# Side-chain replacements in a minibinder for a YbgC/YbaW acyl-CoA thioester hydrolase

The target is a YbgC/YbaW family acyl-CoA thioester hydrolase from Bacteroidales.

Target sequence: MESIDTPIFHHSQPLQIRFNDVDLLGHVNNSIYFAFYDLGKSRYFEAVKAQNIDWKKADVVIANVNADFVAPIYPGESVAVQTCTTEIGHRSFKLLQQIVNTETGQVKGICRTVMVGFDVQSGVAAAISDEWKEALCRFEGRDLRKK

The site consists mainly of β-strand residues, bordered by loops and part of a helix. The binder is a helical miniprotein of 67 residues.

Starting binder sequence: SRAFTFYDINRFIMLLQLSDDARAERIAQMYYGEFGEKILKAAASIFKAVGNERLYDIVKKVLKENQ

Modelled complex:
Amino acid sequence: MESIDTPIFHHSQPLQIRFNDVDLLGHVNNSIYFAFYDLGKSRYFEAVKAQNIDWKKADVVIANVNADFVAPIYPGESVAVQTCTTEIGHRSFKLLQQIVNTETGQVKGICRTVMVGFDVQSGVAAAISDEWKEALCRFEGRDLRKK
Amino acid sequence: SRAFTFYDINRFIMLLQLSDDARAERIAQMYYGEFGEKILKAAASIFKAVGNERLYDIVKKVLKENQ
């Protein structure tokens, strides 16, 4: 199949590069990429739910994170993390994130996350609530549910 | 008490994902010691839900060893 698989991002979070984010090699340390992705996730979910999220009561958890370090981020670059949901299953949904230079469009990193429904009371994985599925589809402007 | 919070389970899962098998097993033993079987059962259910057989097997091994 020769499809164009360009993700569509409706959420972008500008990032600050701080003095301590840069290592002795003159670029942002790889561990800081994960902090950028986490900020992106947090702000994305608040936008999706249109409210602040009390993570002590959250009914979704991170189950897997996979990241590619595509290019170095240098001090002075204007960068943002973009987040979207690509697929919604019965018990999980998948996020795609990238860090991009906002002036050139250059991709600096790509991160794929599997989120899993979680029942805090029983302490086990659970189905993704209909409220979450509806909010994610509404934010992304399309039906991402597999069934 | 030894009840775990949402922050405890997320930290546990993240540490396991960042670790090789030997370190993951040691982390799972440490978390068993602090939180008991409940946090390991929660992690196992999450890894099963996403098909992470490596971490599922590690957590189940530790559960079995502490029966």

All structures and binding effects described here come from computational prediction, and none has been measured. Each trial makes a replacement in the running best, initially the starting design, and is judged against it.

## Trial 1: p.Ala49Lys

Lysine in place of Ala49, in the binder's third helix, ranks lower. Neither design can be placed on the target with confidence, so contacts cannot explain why a long, positively charged side chain does worse than a methyl group. Ala49 stays.

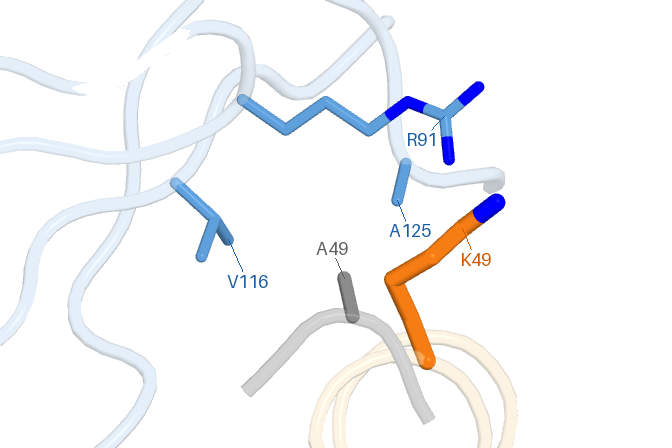
The p.Ala49Lys replacement, with the old side chain in gray, the new one in orange, and target residues Arg91, Val116 and Ala125 in blue. The close-ups each come from a single predicted structure, whose polar contacts are dashed; only those that persist from model to model count as bonds in the text.

## Trial 2: p.Ala42Asn

Computed binding goes down when Ala42, also in the binder's third helix, becomes asparagine. The binding geometry is uncertain both before and after. Asparagine is larger, more polar and less inclined to form a helix than alanine, and any of these properties might contribute. The starting design remains the running best.

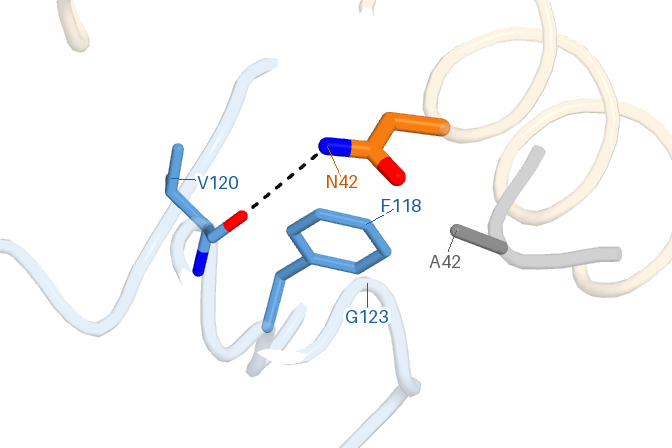
The p.Ala42Asn replacement with target residues Phe118, Val120 and Gly123.

## Trial 3: p.Ile9Leu

Changing Ile9 to leucine in the binder's first helix is expected to enhance affinity. The complex, previously uncertain, now has a well-defined arrangement in which Leu9 rests against target Phe118.

These side chains are isomers, but isoleucine branches at the β-carbon, next to the backbone, and leucine branches one carbon farther out. That shape may suit both the helix and the target's aromatic ring. Leu9 is carried forward.

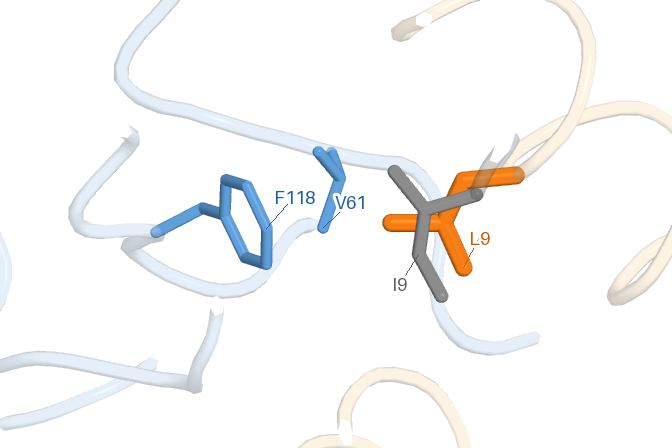
The p.Ile9Leu replacement with target residues Val61 and Phe118.

## Trial 4: p.Ala49Met

With methionine replacing binder Ala49, the design ranks about the same. Alanine only grazes target Arg91, Val116 and Ala125, whereas methionine lies against all of them and reaches Ala126. Meanwhile, binder Ile46 loses its contact with target Phe118.

The gain and the loss may cancel, which is a reason to judge a replacement across the whole interface. The running best keeps Ala49.

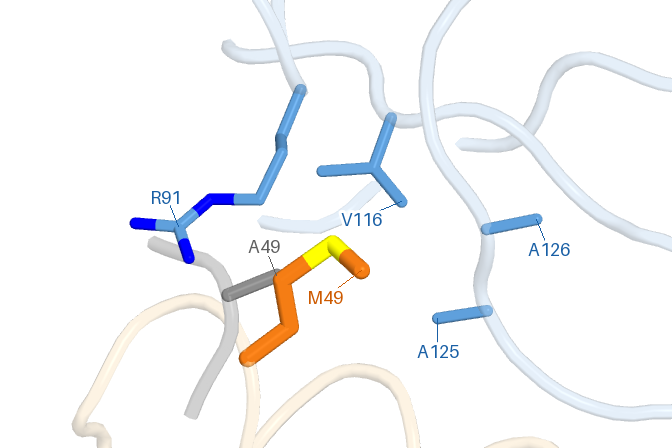
The p.Ala49Met replacement with target residues Arg91, Val116, Ala125 and Ala126.

## Trial 5: p.Ile46Phe

Phenylalanine in place of Ile46, in the binder's third helix, is expected to reduce affinity. Isoleucine nestles among target Val61, Ala63, Val116 and Phe118, a hydrophobic patch on the strands. With phenylalanine, the binder can no longer be positioned reliably. The rigid ring is probably too large or too flat for this space, although it is also nonpolar. Ile46 is retained.

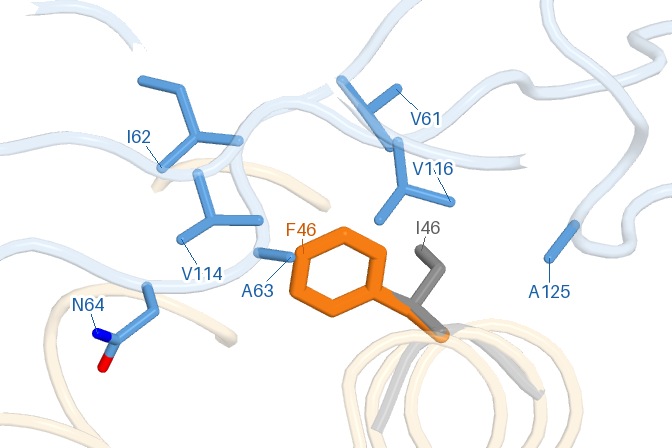
The p.Ile46Phe variant laid onto the earlier design's pose, with target residues including Val61, Ala63, Val114 and Val116.

## Trial 6: p.Met14Val

Shortening Met14 to valine in the binder's first helix leaves computed binding essentially unchanged. Methionine reaches target Phe34, Ile62 and Val65, while valine only brushes Ile62 and Val65. The thinner packing carries no evident penalty, a result the contacts do not explain. Met14 stays in the running best.

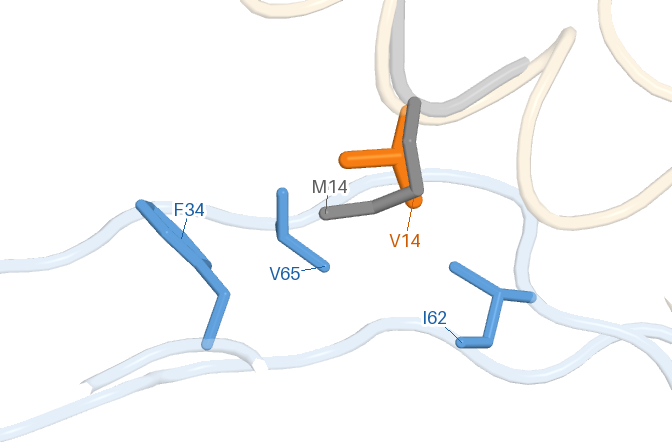
The p.Met14Val replacement with target residues Phe34, Ile62 and Val65.

## Trial 7: p.Gln17Thr

The design ranks higher when threonine replaces Gln17 in the binder's first helix. Glutamine lies against target Asn64 and forms hydrogen bonds to that residue and to the backbone of Ala63. Threonine still touches Asn64 but bonds to the backbone of Val65 instead. Elsewhere, binder Leu9 gains contact with target Val61, and binder Leu18 with target Val65.

A short polar side chain may let the helix settle closer to the strand, helping its hydrophobic neighbours to engage. Thr17 joins the running best.

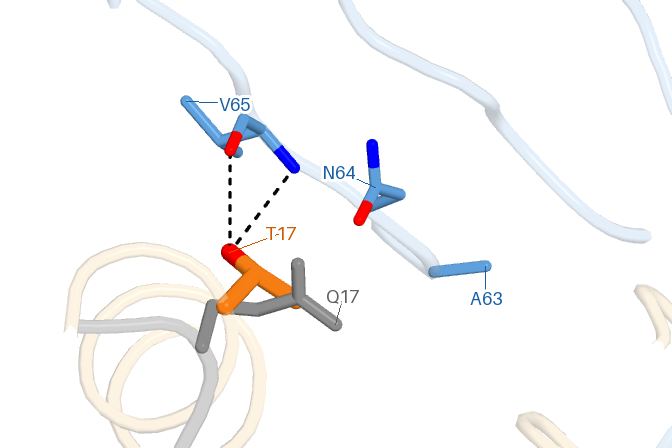
The p.Gln17Thr replacement with target residues Ala63, Asn64 and Val65.

## Trial 8: p.Ser45Gln

Replacing Ser45 with glutamine in the binder's third helix sends computed binding sharply down. Serine sits against target Val124 and forms a hydrogen bond to the backbone of Ala125. The glutamine variant has no dependable placement. Its amide can also form hydrogen bonds, but the side chain is probably too long for such a close approach to the target backbone. Ser45 is kept.

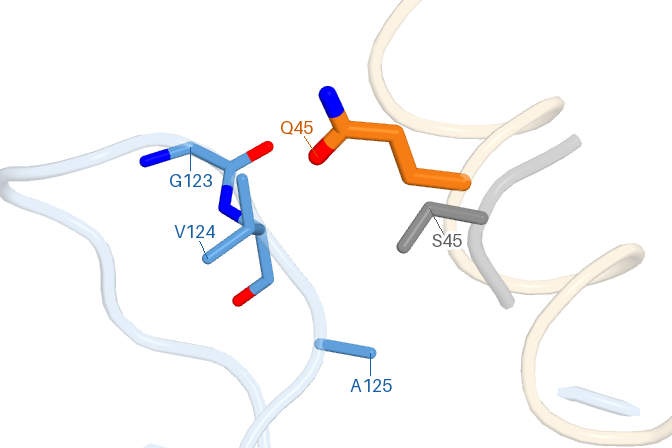
The p.Ser45Gln replacement with target residues Gly123, Val124 and Ala125.

## Trial 9: p.Thr17Trp

Tryptophan in place of binder Thr17 ranks far lower. Threonine provides contact with target Asn64 and a hydrogen bond to the Val65 backbone, whereas tryptophan leaves the arrangement of the complex unresolved. Threonine, glutamine and tryptophan fare progressively worse as size increases, suggesting that this position suits a compact polar residue. Thr17 remains.

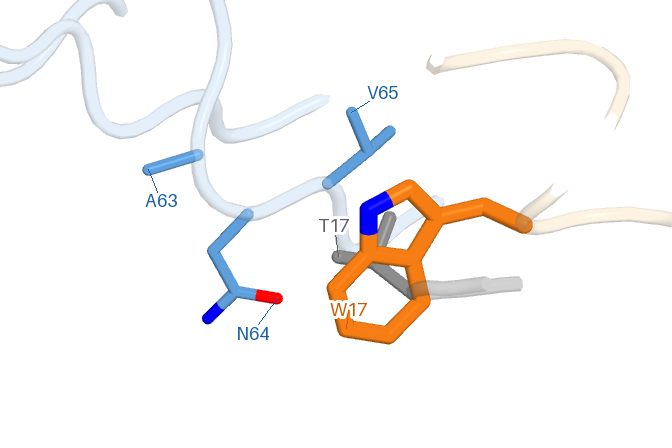
The p.Thr17Trp replacement with target residues Ala63, Asn64 and Val65.

## Trial 10: p.Phe6Leu

Computed binding goes up when Phe6, in the binder's first helix, becomes leucine. The phenyl ring contacts target Trp55, Ala58, Val60 and Val61. Leucine engages target Phe118 and Val120 instead, and binder Leu9 gives up its contact with target Val61.

The smaller side chain thus meets a different hydrophobic patch. A good fit around Phe118 may be worth more than the ring's broader reach. Leu6 is carried forward.

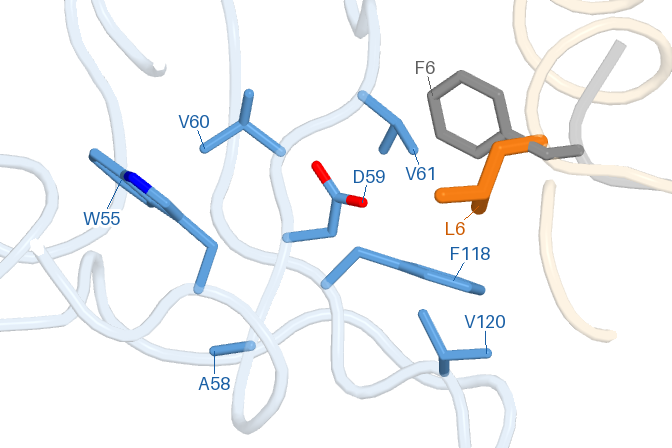
The p.Phe6Leu replacement with target residues including Trp55, Ala58, Val60, Val61, Phe118 and Val120.

## Trial 11: p.Ser45Trp

Exchanging binder Ser45 for tryptophan is expected to reduce affinity greatly. The small residue that fits beside target Val124 and bonds to the Ala125 backbone gives way to a bulky indole, and the binder's position becomes uncertain. Since both a flexible amide and an aromatic ring fare badly here, lack of room is a plausible shared cause. The running best retains serine.

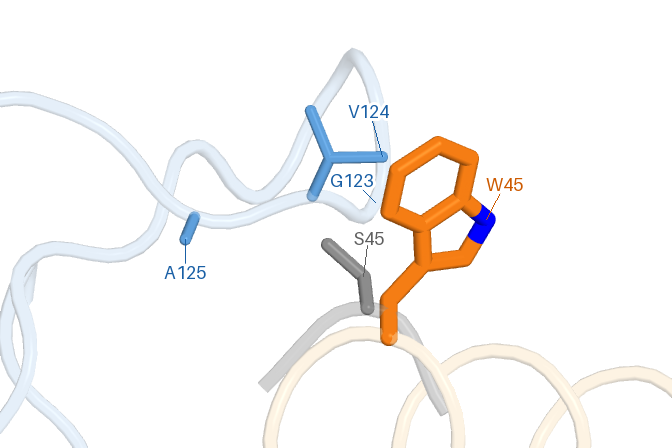
The p.Ser45Trp replacement with target residues Gly123, Val124 and Ala125.

## Trial 12: p.Asn10Val

With valine replacing Asn10 in the binder's first helix, the design ranks much lower. Both residues touch target Val61 and Ile62, but only asparagine makes a hydrogen bond to the Ile62 backbone. Binder Met14 gains contact with target Ile62, which is not enough to compensate.

The missing bond is the likeliest cause. Even a strand with hydrophobic side chains has polar backbone groups, and covering one without supplying a partner is costly. Asn10 stays.

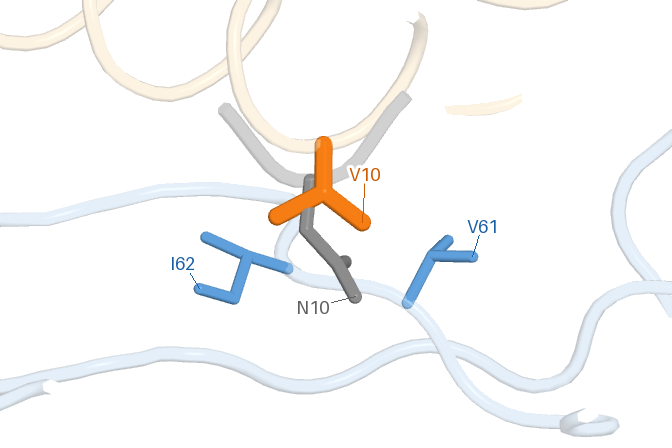
The p.Asn10Val replacement with target residues Val61 and Ile62.

## Trial 13: p.Ile46Thr

Computed binding goes down steeply with threonine in place of binder Ile46. Of isoleucine's target partners, Val61, Ala63, Val116 and Phe118, threonine keeps only Phe118. It probably underfills the space while bringing a hydroxyl into nonpolar surroundings. Taken with the phenylalanine variant, this suggests that both size and hydrophobicity matter here. Ile46 is kept.

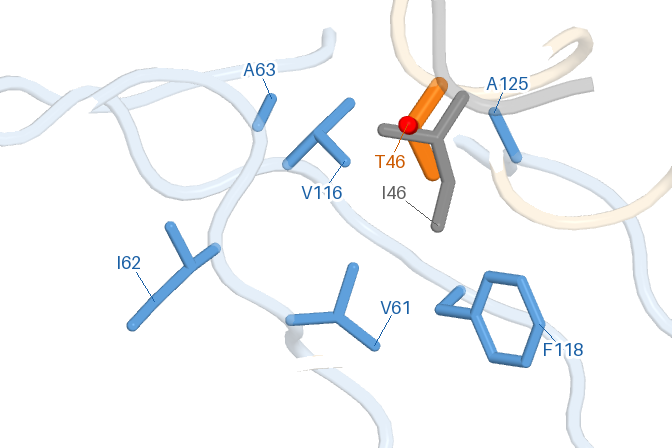
The p.Ile46Thr replacement with target residues including Val61, Ala63, Val116 and Phe118.

## Trial 14: p.Phe4Tyr

Tyrosine in place of Phe4, in a loop near the binder's amino terminus, ranks higher. Phenylalanine has no consistent contact with the target, and tyrosine only skims target Phe118 and Gly123. The added hydroxyl may suit a partly exposed position, but such light contacts do not establish a reason. Tyr4 enters the running best.

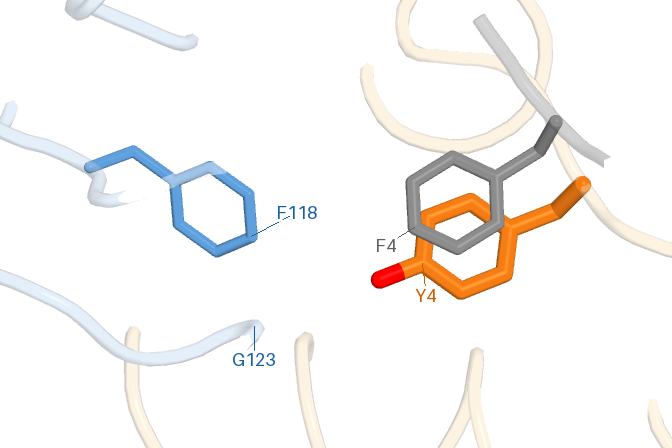
The p.Phe4Tyr replacement with target residues Phe118 and Gly123.

## Trial 15: p.Leu9Trp

Enlarging binder Leu9 to tryptophan is expected to reduce affinity. Leucine leans on target Phe118, whereas tryptophan contacts Val61 and forms a hydrogen bond to the Ile62 backbone. Binder Ile46 picks up target Ala125, but binder Leu6 loses target Ala58, Phe118 and Val120.

The new interactions appear not to repay the disrupted packing of both leucines around Phe118. Leu9 remains in place.

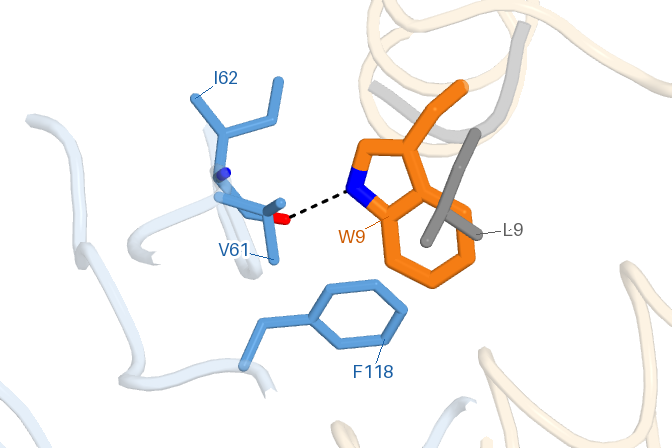
The p.Leu9Trp replacement with target residues Val61, Ile62 and Phe118.

## Trial 16: p.Ile13Val

Trimming Ile13 to valine in the binder's first helix is expected to enhance affinity. Both side chains meet target Ile62 and Ala63, so the contacts alone do not account for the difference. Valine, smaller by one carbon, may sit more comfortably between the helix and the strand. Val13 is carried forward.

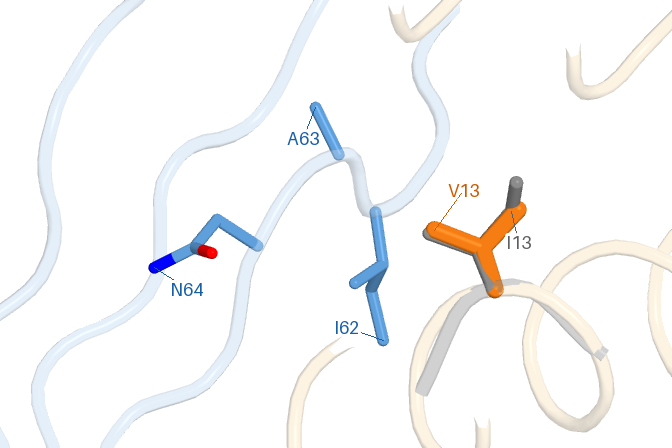
The p.Ile13Val replacement with target residues Ile62, Ala63 and Asn64.

## Trial 17: p.Met14Leu

The design ranks lower when binder Met14 becomes leucine. Either residue contacts target Phe34 and Val65, and the losses appear farther along the helix. Binder Thr17 no longer bonds to the backbone of target Val65, and binder Leu18 loses contact with that same residue.

Valine is tolerated here in an earlier design, so neither branching nor loss of sulfur is a sufficient explanation. Leucine's fork, farther from the backbone, may nudge the helix away where flexible methionine and short valine do not. Met14 is retained.

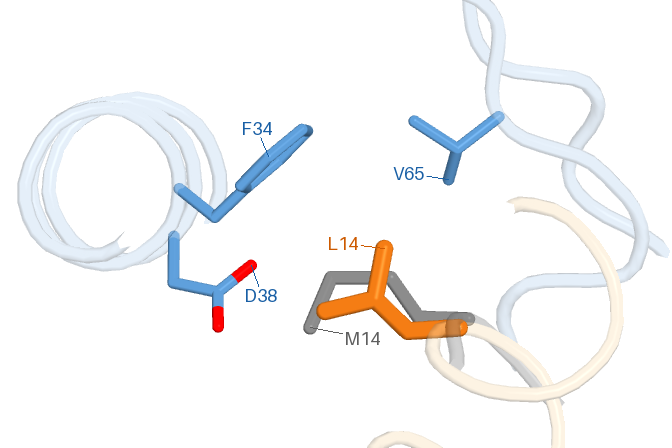
The p.Met14Leu replacement with target residues Phe34, Asp38 and Val65.

## The final design: p.Phe4Tyr/p.Phe6Leu/p.Ile9Leu/p.Ile13Val/p.Gln17Thr

The best design overall is the one from trial 16. It ranks far higher than the starting design, and its interface is predicted with confidence.

Final binder sequence: SRAYTLYDLNRFVMLLTLSDDARAERIAQMYYGEFGEKILKAAASIFKAVGNERLYDIVKKVLKENQ

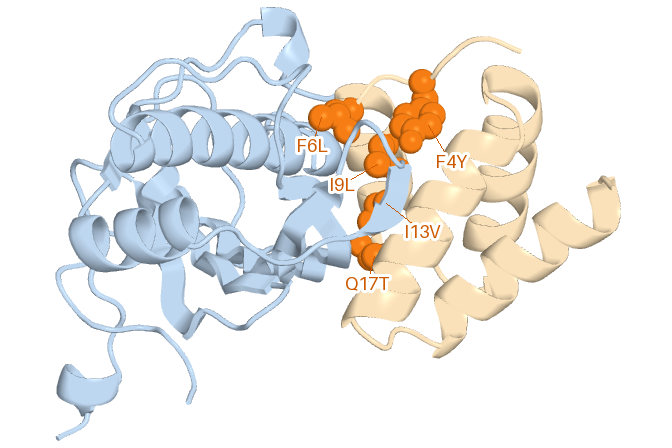
The whole final complex, with the target in pale blue, the binder in pale orange and the side chains that differ from the start as orange spheres.

## What this target wants from a binder

The predictions favor two helices that cover the target's hydrophobic strand surface with modestly sized side chains and form hydrogen bonds to its backbone. In the binder's first helix, leucines at positions 6 and 9 meet target Phe118, and valine at 13 fits against target Ile62 and Ala63. Binder Met14 and Leu18 cover target Phe34 and Val65. In the preceding loop, tyrosine is preferred to phenylalanine at position 4.

In the binder's third helix, position 46 favors isoleucine, which spans target Val61, Ala63, Val116 and Phe118. Binder Ala42 adds contact with target Phe118, and binder Val50 with target Ala63 and Val116. Alternatives to binder Leu18 and Val50 are untested.

The favored polar anchors are short. Binder Asn10, Thr17 and Ser45 bond to the backbone of target Ile62, Val65 and Ala125, respectively.

The changes most important to avoid, by predicted penalty, are larger residues at binder position 45, tryptophan at 17, nonpolar valine at 10 and polar threonine at 46. Tryptophan at 9, leucine at 14, asparagine at 42, phenylalanine at 46 and lysine at 49 are also disfavored. Across this site, the predictions favor side chains that fit closely while leaving their neighbours' packing and hydrogen bonds intact.